# An antibody around a lysine: reading a radical SAM protein interface

Let's begin with a lysine on one of the target's helices. In our starting antibody, a tryptophan lies against it and an aspartate pairs with its charge. The target is a radical SAM protein from Candidatus Enterovibrio luxaltus, possibly just one domain.

Here is the target: MEVKSLTLDKVQAMKEIGVTHPRFGLQTFNQEWRNNFNLTASIEQIKSASKILNDNFDYVSFDILYGMNGQSIEEMEIDLEQVISLNTSNIDIYPIDNVMT

And here is the starting Fv: VH: QVQLVQSGGGLVKPGGSLRLSCAASGFTFSKHWMSWIRQAPGKGLEWVSDIYRNSGSTEYADFVKGRLTISRDNVKNSMYLHMNSLRVEDTAVYYCARDKSGVDVWGQGTLVTVSA VL: EIVMTQSPGTLSLSPGETATLSCRASQMVEFNLLAWYQQRRGQAPRLLIYGASFRATDTPDRFRGSGSGTDFILTISRLEPEDFAVYYCQYDFVGQNTFGQGTKLEIK

In silico complex, binder last:
Amino acid sequence: MEVKSLTLDKVQAMKEIGVTHPRFGLQTFNQEWRNNFNLTASIEQIKSASKILNDNFDYVSFDILYGMNGQSIEEMEIDLEQVISLNTSNIDIYPIDNVMT
Amino acid sequence: QVQLVQSGGGLVKPGGSLRLSCAASGFTFSKHWMSWIRQAPGKGLEWVSDIYRNSGSTEYADFVKGRLTISRDNVKNSMYLHMNSLRVEDTAVYYCARDKSGVDVWGQGTLVTVSA
Amino acid sequence: EIVMTQSPGTLSLSPGETATLSCRASQMVEFNLLAWYQQRRGQAPRLLIYGASFRATDTPDRFRGSGSGTDFILTISRLEPEDFAVYYCQYDFVGQNTFGQGTKLEIK
Repeated sequence: MEVKSLTLDKVQAMKEIGVTHPRFGLQTFNQEWRNNFNLTASIEQIKSASKILNDNFDYVSFDILYGMNGQSIEEMEIDLEQVISLNTSNIDIYPIDNVMT
Repeated sequence: QVQLVQSGGGLVKPGGSLRLSCAASGFTFSKHWMSWIRQAPGKGLEWVSDIYRNSGSTEYADFVKGRLTISRDNVKNSMYLHMNSLRVEDTAVYYCARDKSGVDVWGQGTLVTVSA
Repeated sequence: EIVMTQSPGTLSLSPGETATLSCRASQMVEFNLLAWYQQRRGQAPRLLIYGASFRATDTPDRFRGSGSGTDFILTISRLEPEDFAVYYCQYDFVGQNTFGQGTKLEIK
């Protein structure tokens, strides 16, 4: 699910069809990497969307990408610290494909 | 019964300090985003600060940065507002609050008066 | 920084009438994170509406929220004596949490 497309109507619809473990694509909290991937949602939008999901579901999973060319270990640690601060049920960590678009 | 009970207000001189306390009951405190919201006498509501479900993530209104610090103790089901370098314009009733799809639970309010 | 402007400042009506309260944002309200609160004299505020149009638990159905983008309306049908209070809108967004200045709904 993309952050900017979230609405309370969609949250309600997810509940009605029996979704209990929504999965939410963050990818990264690093603004430079977000710009590089054309991820247009701001950090504040991510945090607000995360709060909406946490307010409505008991189990929320976030996706974090790693292994970008030039990504430092410190950048990855910051991303993990930030997603942990959202205090969710699960963090899915995905390697980035080396195929750049 | 969901409840927020506040304490710790009072009268202080400009430049002084206070610590406001908020005790939560009737819900799983550690799973909820909490806020402080204030209201100067005869004025409207003003957001002060948020704290995420853990103590490591906080937000502050621009006017309070550096002077007010929000914290929580999820073992004691309590939230605090540590107030320093207080100014006359900080005089207000301070509400602790739970923000769950809007601010759905409010404490009774604690008056802080800053006067020379 | 987003500014939430409520109008009118004061609205004078009689029981049984319909109140229409306006809240305008200086920027787009993201995710429809617009809430409405009632504050009776001497009391803490009470949540009425969240997400622009969803009634909070225990909010009577005569309270209806509408609007999107920058323009939001609270409609209170068949006013009861206890409805004469101050009403606040709020943009409840991380990092830009902001209340409007309030509309006082007073008995005529």

All structures and binding effects here are computed, and only experiments could confirm them. I label antibody residues heavy or light, and unlabelled residues are the target's. Numbering runs sequentially along each chain. Each variant is built on, and compared with, the best design so far: the incumbent.

## The two flanks: CDR-H2 and the light chain

We start with heavy N54G and S57N in CDR-H2, plus light F31M in CDR-L1. Heavy N54 grazes I84, S85 and N87, heavy S57 hydrogen-bonds to S85, and light F31 covers L6, Q45, S48, A49 and I52. The variant scores above the start and becomes the incumbent. The glycine bonds backbone to backbone with S85, the asparagine bonds to Q82 and S85, and the methionine adds K4 to the old patch. Glycine may let the loop approach more closely, but the three substitutions share the credit.

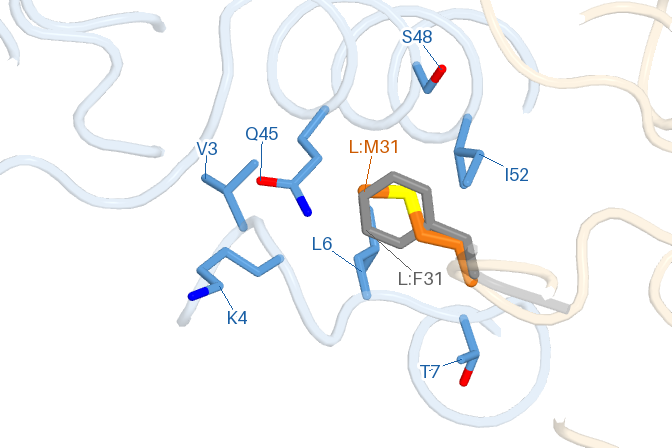
Light F31M among target K4, L6, Q45, S48 and I52, with the old side chain gray, the new one orange and the target blue. Each close-up shows one of several predicted models, with close polar atoms joined by dashes; the text goes by what most predictions agree on, which may be fewer bonds.

Next come light G51N, V94L and Q96S. Light G51, in CDR-L2, brushes L8. In CDR-L3, light V94 rests on K47 and S48, while light Q96 has no steady partner. Computed binding goes down sharply. The asparagine meets L8, but the leucine stops packing against S48, and heavy G54 and S101 lose backbone hydrogen bonds. Added bulk may be shifting the whole antibody.

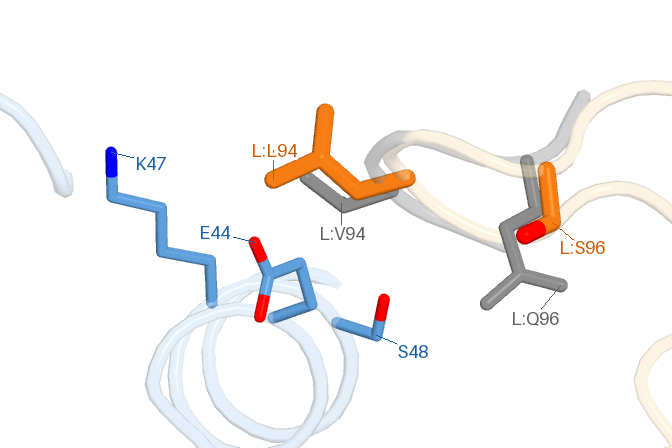
Light V94L and Q96S beside target E44, K47 and S48.

## The heavy loops along D55 and S85 to N87

Now take heavy S101G, in CDR-H3, where the serine's backbone bonds to D55. It is predicted to be harmless but no help, so the incumbent stays. Glycine makes the same bond, suggesting that the serine side chain adds little.

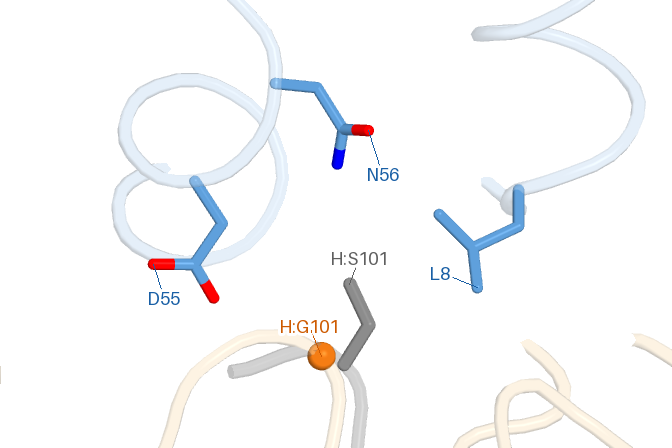
Heavy S101G near target L8, D55 and N56.

What about heavy R53P? The arginine lies against target N54 and N87 and bonds to their backbones. The predicted effect is positive, and we have a new incumbent. Proline settles on L86, while heavy W33 gains target N54 and light V94 gains K51. A compact nonpolar ring suits a leucine neighbour, and it may also steady the loop.

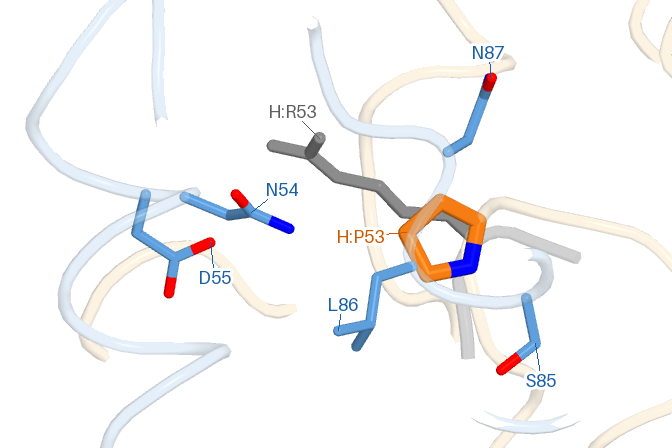
Heavy R53P with target N54, S85, L86 and N87.

Consider heavy S30L, Y52L and S55F. Heavy S30, in CDR-H1, bonds through its backbone to N87, heavy Y52 covers S85 and L86, and heavy S55 skims S85. This variant scores far below the incumbent. Heavy L30 and F55 find no steady partner, heavy L52 hardly reaches the target, and heavy W33 and P53 leave L86. Uncovering that leucine is a plausible cost.

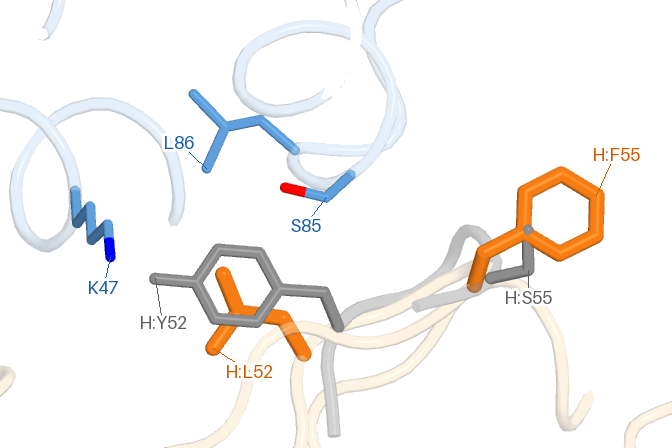
Heavy Y52L and S55F near target K47, S85 and L86.

Heavy Y52L now comes with heavy S30T and W33Y. The serine and tyrosine start with those same contacts, and the tryptophan spans target K51, N54 and L86. Computed binding goes down. Heavy Y33 keeps only K51, while the threonine and leucine make glancing contacts. The smaller side chains at heavy 33 and 52 probably cannot cover this surface.

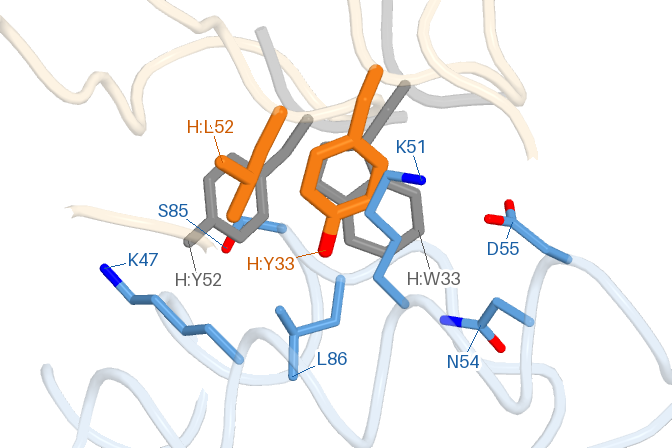
Heavy W33Y and Y52L facing target K51, N54, S85 and L86.

## The helix from E44 to N56

Over in CDR-L1, we have light M31P alone. The methionine touches V3, L6, Q45, S48, A49 and I52. The predicted effect is strongly negative. Proline holds none of these contacts, although neighbouring light N32 picks up L6, T7 and L8. Proline likely lacks the reach to fill this partly hydrophobic patch, and may reshape the loop.

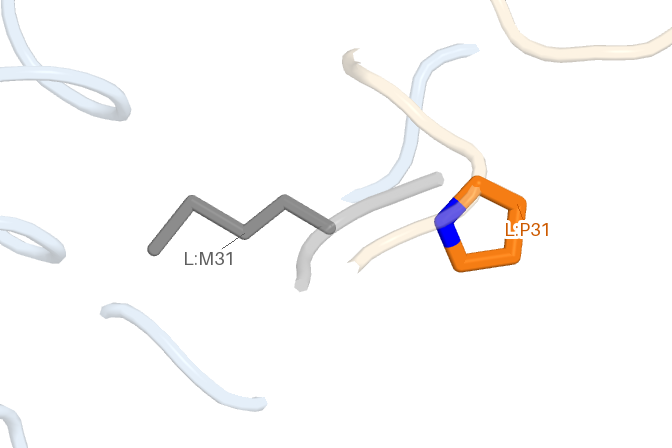
Light M31P, with the old binder laid onto the new pose and no target residue near enough to draw.

Let's combine heavy D99R with light F93R and V94M. Heavy D99 forms the salt bridge to K51, light F93 lies across E44, Q45 and S48, and light V94 across K47, S48 and K51. The set is predicted to be very harmful. Light R93 trades its packing for a salt bridge to E44, the methionine keeps the valine's contacts, and heavy R99 retains only a backbone bond to K51. Lost aromatic packing and a positive charge near lysine could both contribute.

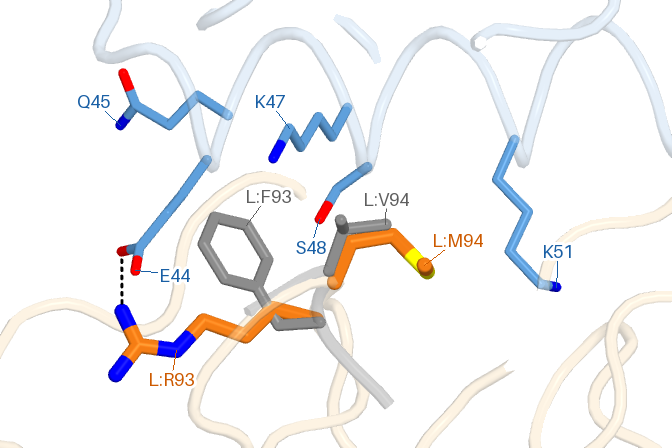
Light V94M and F93R along target E44, Q45, K47, S48 and K51.

Here are heavy P53K and K100G with light Q96N. The proline sits on L86, the lysine leans on D55, and the glutamine has no lasting contact. Computed binding falls steeply. Heavy K53 turns to I84 and S85, heavy G100 only skims the helix, and light N96 remains unengaged. Heavy W33 also loses target N54 and L86, so thinner hydrophobic cover may again be responsible.

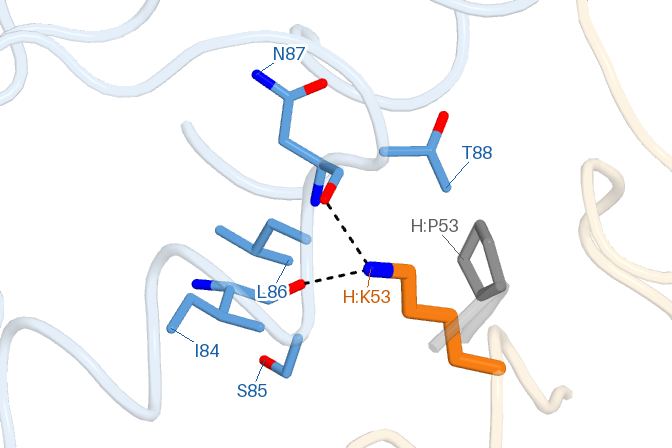
Heavy P53K beside target I84, S85, L86 and N87.

Now try heavy S55G, D99S and S101N. Heavy S55 brushes S85, heavy D99 packs against K51 and pairs with its charge, and heavy S101 has its backbone bond to D55. This variant scores above the incumbent and replaces it. Heavy S99 hydrogen-bonds to K51, heavy N101 adds a bond to N56, and both keep their backbone bonds. The glycine still only brushes S85, which heavy N57 lets go. The salt bridge thus appears dispensable here, and the N56 bond may help, though nothing isolates it.

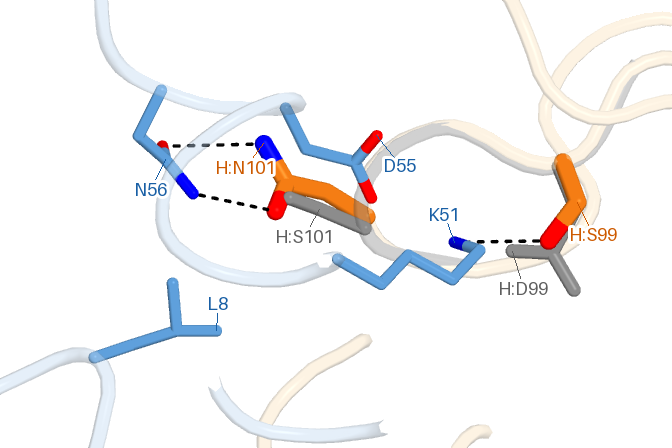
Heavy S101N and D99S with target K51, D55 and N56.

## The rims near N87 and L8

We turn to heavy K31P and G54R with light G51F. Heavy K31 bonds to the backbone of N87, heavy G54 to that of S85, and light G51 grazes L8. The predicted effect is negative. The proline's backbone bonds to target N54, the arginine lies along I84, S85 and N87, and the phenylalanine reaches L8 and I52. Those gains apparently fail to repay the lost bonds to S85 and N87 and the departure of heavy P53 from L86.

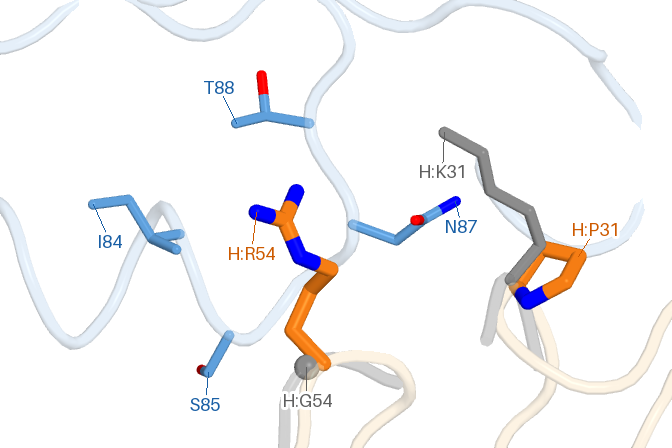
Heavy G54R and K31P near target I84, S85, N87 and T88.

Take heavy G55R and K100S with light V94L. The glycine skims S85, the lysine rests on D55, and the valine on K47, S48 and K51. The result scores far below the incumbent. The arginine scarcely meets E81 and I84, the serine makes a backbone bond to K51, and the leucine keeps the valine's partners. Heavy S30 and K31 both release N87, which may matter, but the contacts don't fully explain so large a drop.

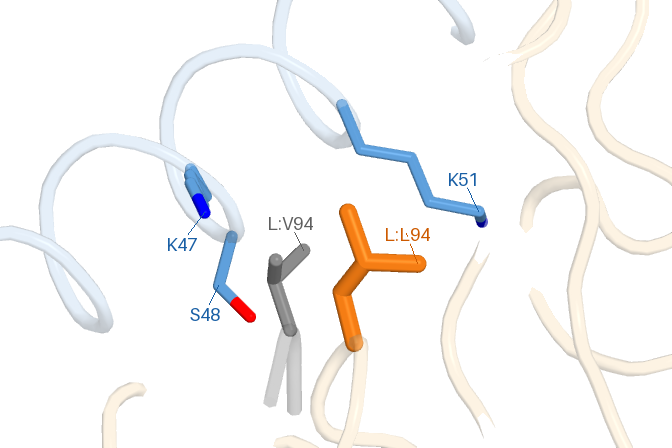
Light V94L against target K47, S48 and K51.

Next are heavy W33I, Y52L and G56S. The tryptophan now lies on K51, the tyrosine covers S85 and L86, and the glycine brushes S85. Together they are predicted to be harmful. Isoleucine still meets K51, but the other two make only faint contacts, and K51 loses light V94 and its backbone bond from heavy S99. The aromatic rings may help seat their neighbours.

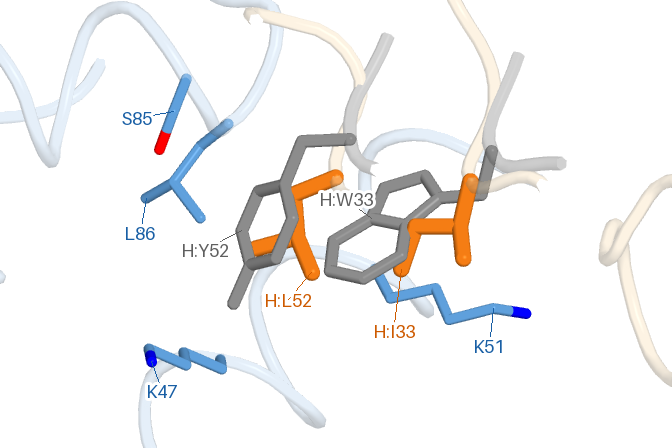
Heavy Y52L and W33I with target K47, K51, S85 and L86.

## Around I52 and L86

Light L33M is a single substitution in CDR-L1, where leucine touches I52. Computed binding is essentially unchanged, and we keep the leucine. Methionine touches I52 as well, so either medium-sized hydrophobic side chain seems to serve.

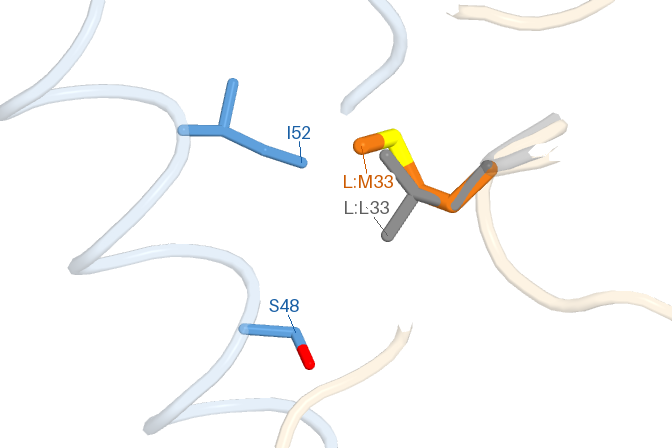
Light L33M beside target S48 and I52.

Consider heavy P53F with light F54W and V94L. The proline contacts L86, light F54 in CDR-L2 covers L8, D9 and Q12, and the valine spans K47, S48 and K51. Computed binding goes down. Heavy F53 spreads over target N54 and L86 to T88, the tryptophan adds a bond to D9, and the leucine packs only against K47. Three heavy-chain hydrogen bonds to S85 and N87 disappear, perhaps because the larger residues push the loops away.

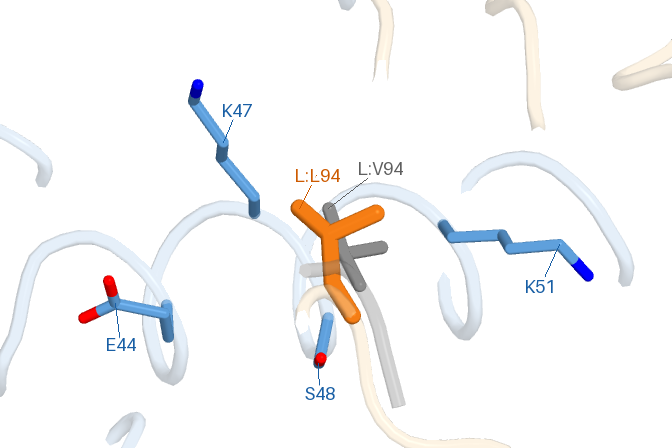
Light V94L near target E44, K47, S48 and K51.

Now combine heavy P53Q with light M31F and L33G. The proline sits on L86, the methionine on K4, L6, Q45, S48 and I52, and the leucine on I52. This variant scores below the incumbent. Phenylalanine covers much the same patch, but glutamine only grazes L86 and its surroundings, and glycine loses I52. Those two lost hydrophobic contacts are the likelier explanation.

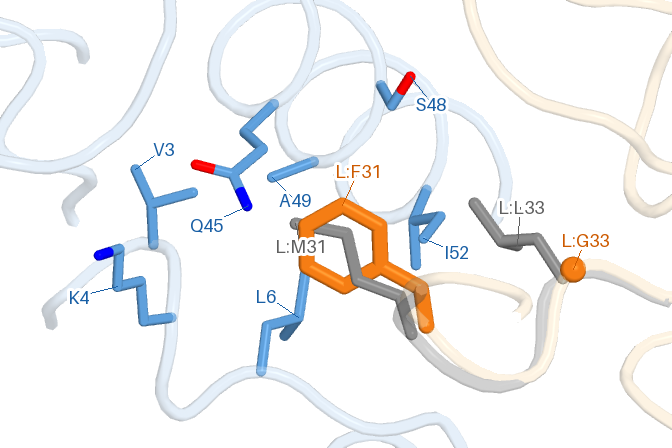
Light M31F and L33G among target V3, L6, Q45, S48 and I52.

## The whole interface

The best design carries heavy R53P, N54G, S55G, S57N, D99S and S101N, plus light F31M. In predicted binding, it scores far above the start, and its interface is modelled with confidence.

Here is its sequence: VH: QVQLVQSGGGLVKPGGSLRLSCAASGFTFSKHWMSWIRQAPGKGLEWVSDIYPGGGNTEYADFVKGRLTISRDNVKNSMYLHMNSLRVEDTAVYYCARSKNGVDVWGQGTLVTVSA VL: EIVMTQSPGTLSLSPGETATLSCRASQMVEMNLLAWYQQRRGQAPRLLIYGASFRATDTPDRFRGSGSGTDFILTISRLEPEDFAVYYCQYDFVGQNTFGQGTKLEIK

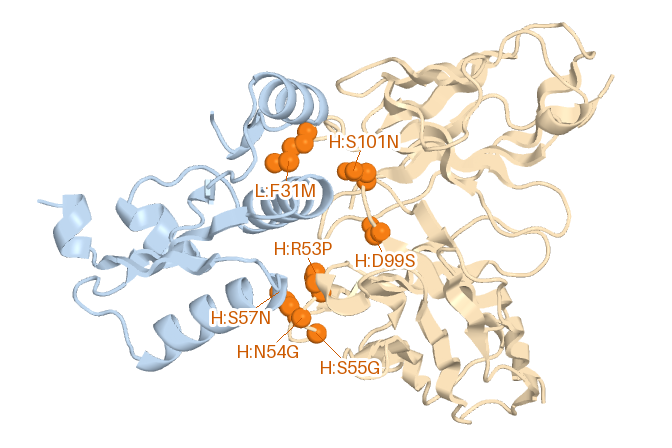
The whole final complex, with the target pale blue, the binder pale orange and side chains that differ from the start as orange spheres.

So what does this target want? Around K51, the predictions favor tryptophan at heavy 33, a small polar residue at heavy 99 and valine at light 94. Nearby, heavy E59 pairs with K47, light F93 lies along the helix, and heavy N101 reaches D55 and N56. Near I52, they favor a long, flexible hydrophobic side chain at light 31, with leucine or methionine at light 33. Along S85 to N87, they favor tyrosine, proline and glycine at heavy 52 to 54, with the hydrogen bonds from heavy 30 and 31 intact.

The clearest thing to avoid is proline at light 31. The predictions also disfavor shrinking the aromatics at heavy 33 and 52, replacing heavy P53 or enlarging light V94, though those substitutions appear only in combinations. In these models, extra contacts from bulkier side chains rarely make up for uncovering L86 or breaking the backbone bonds beside it.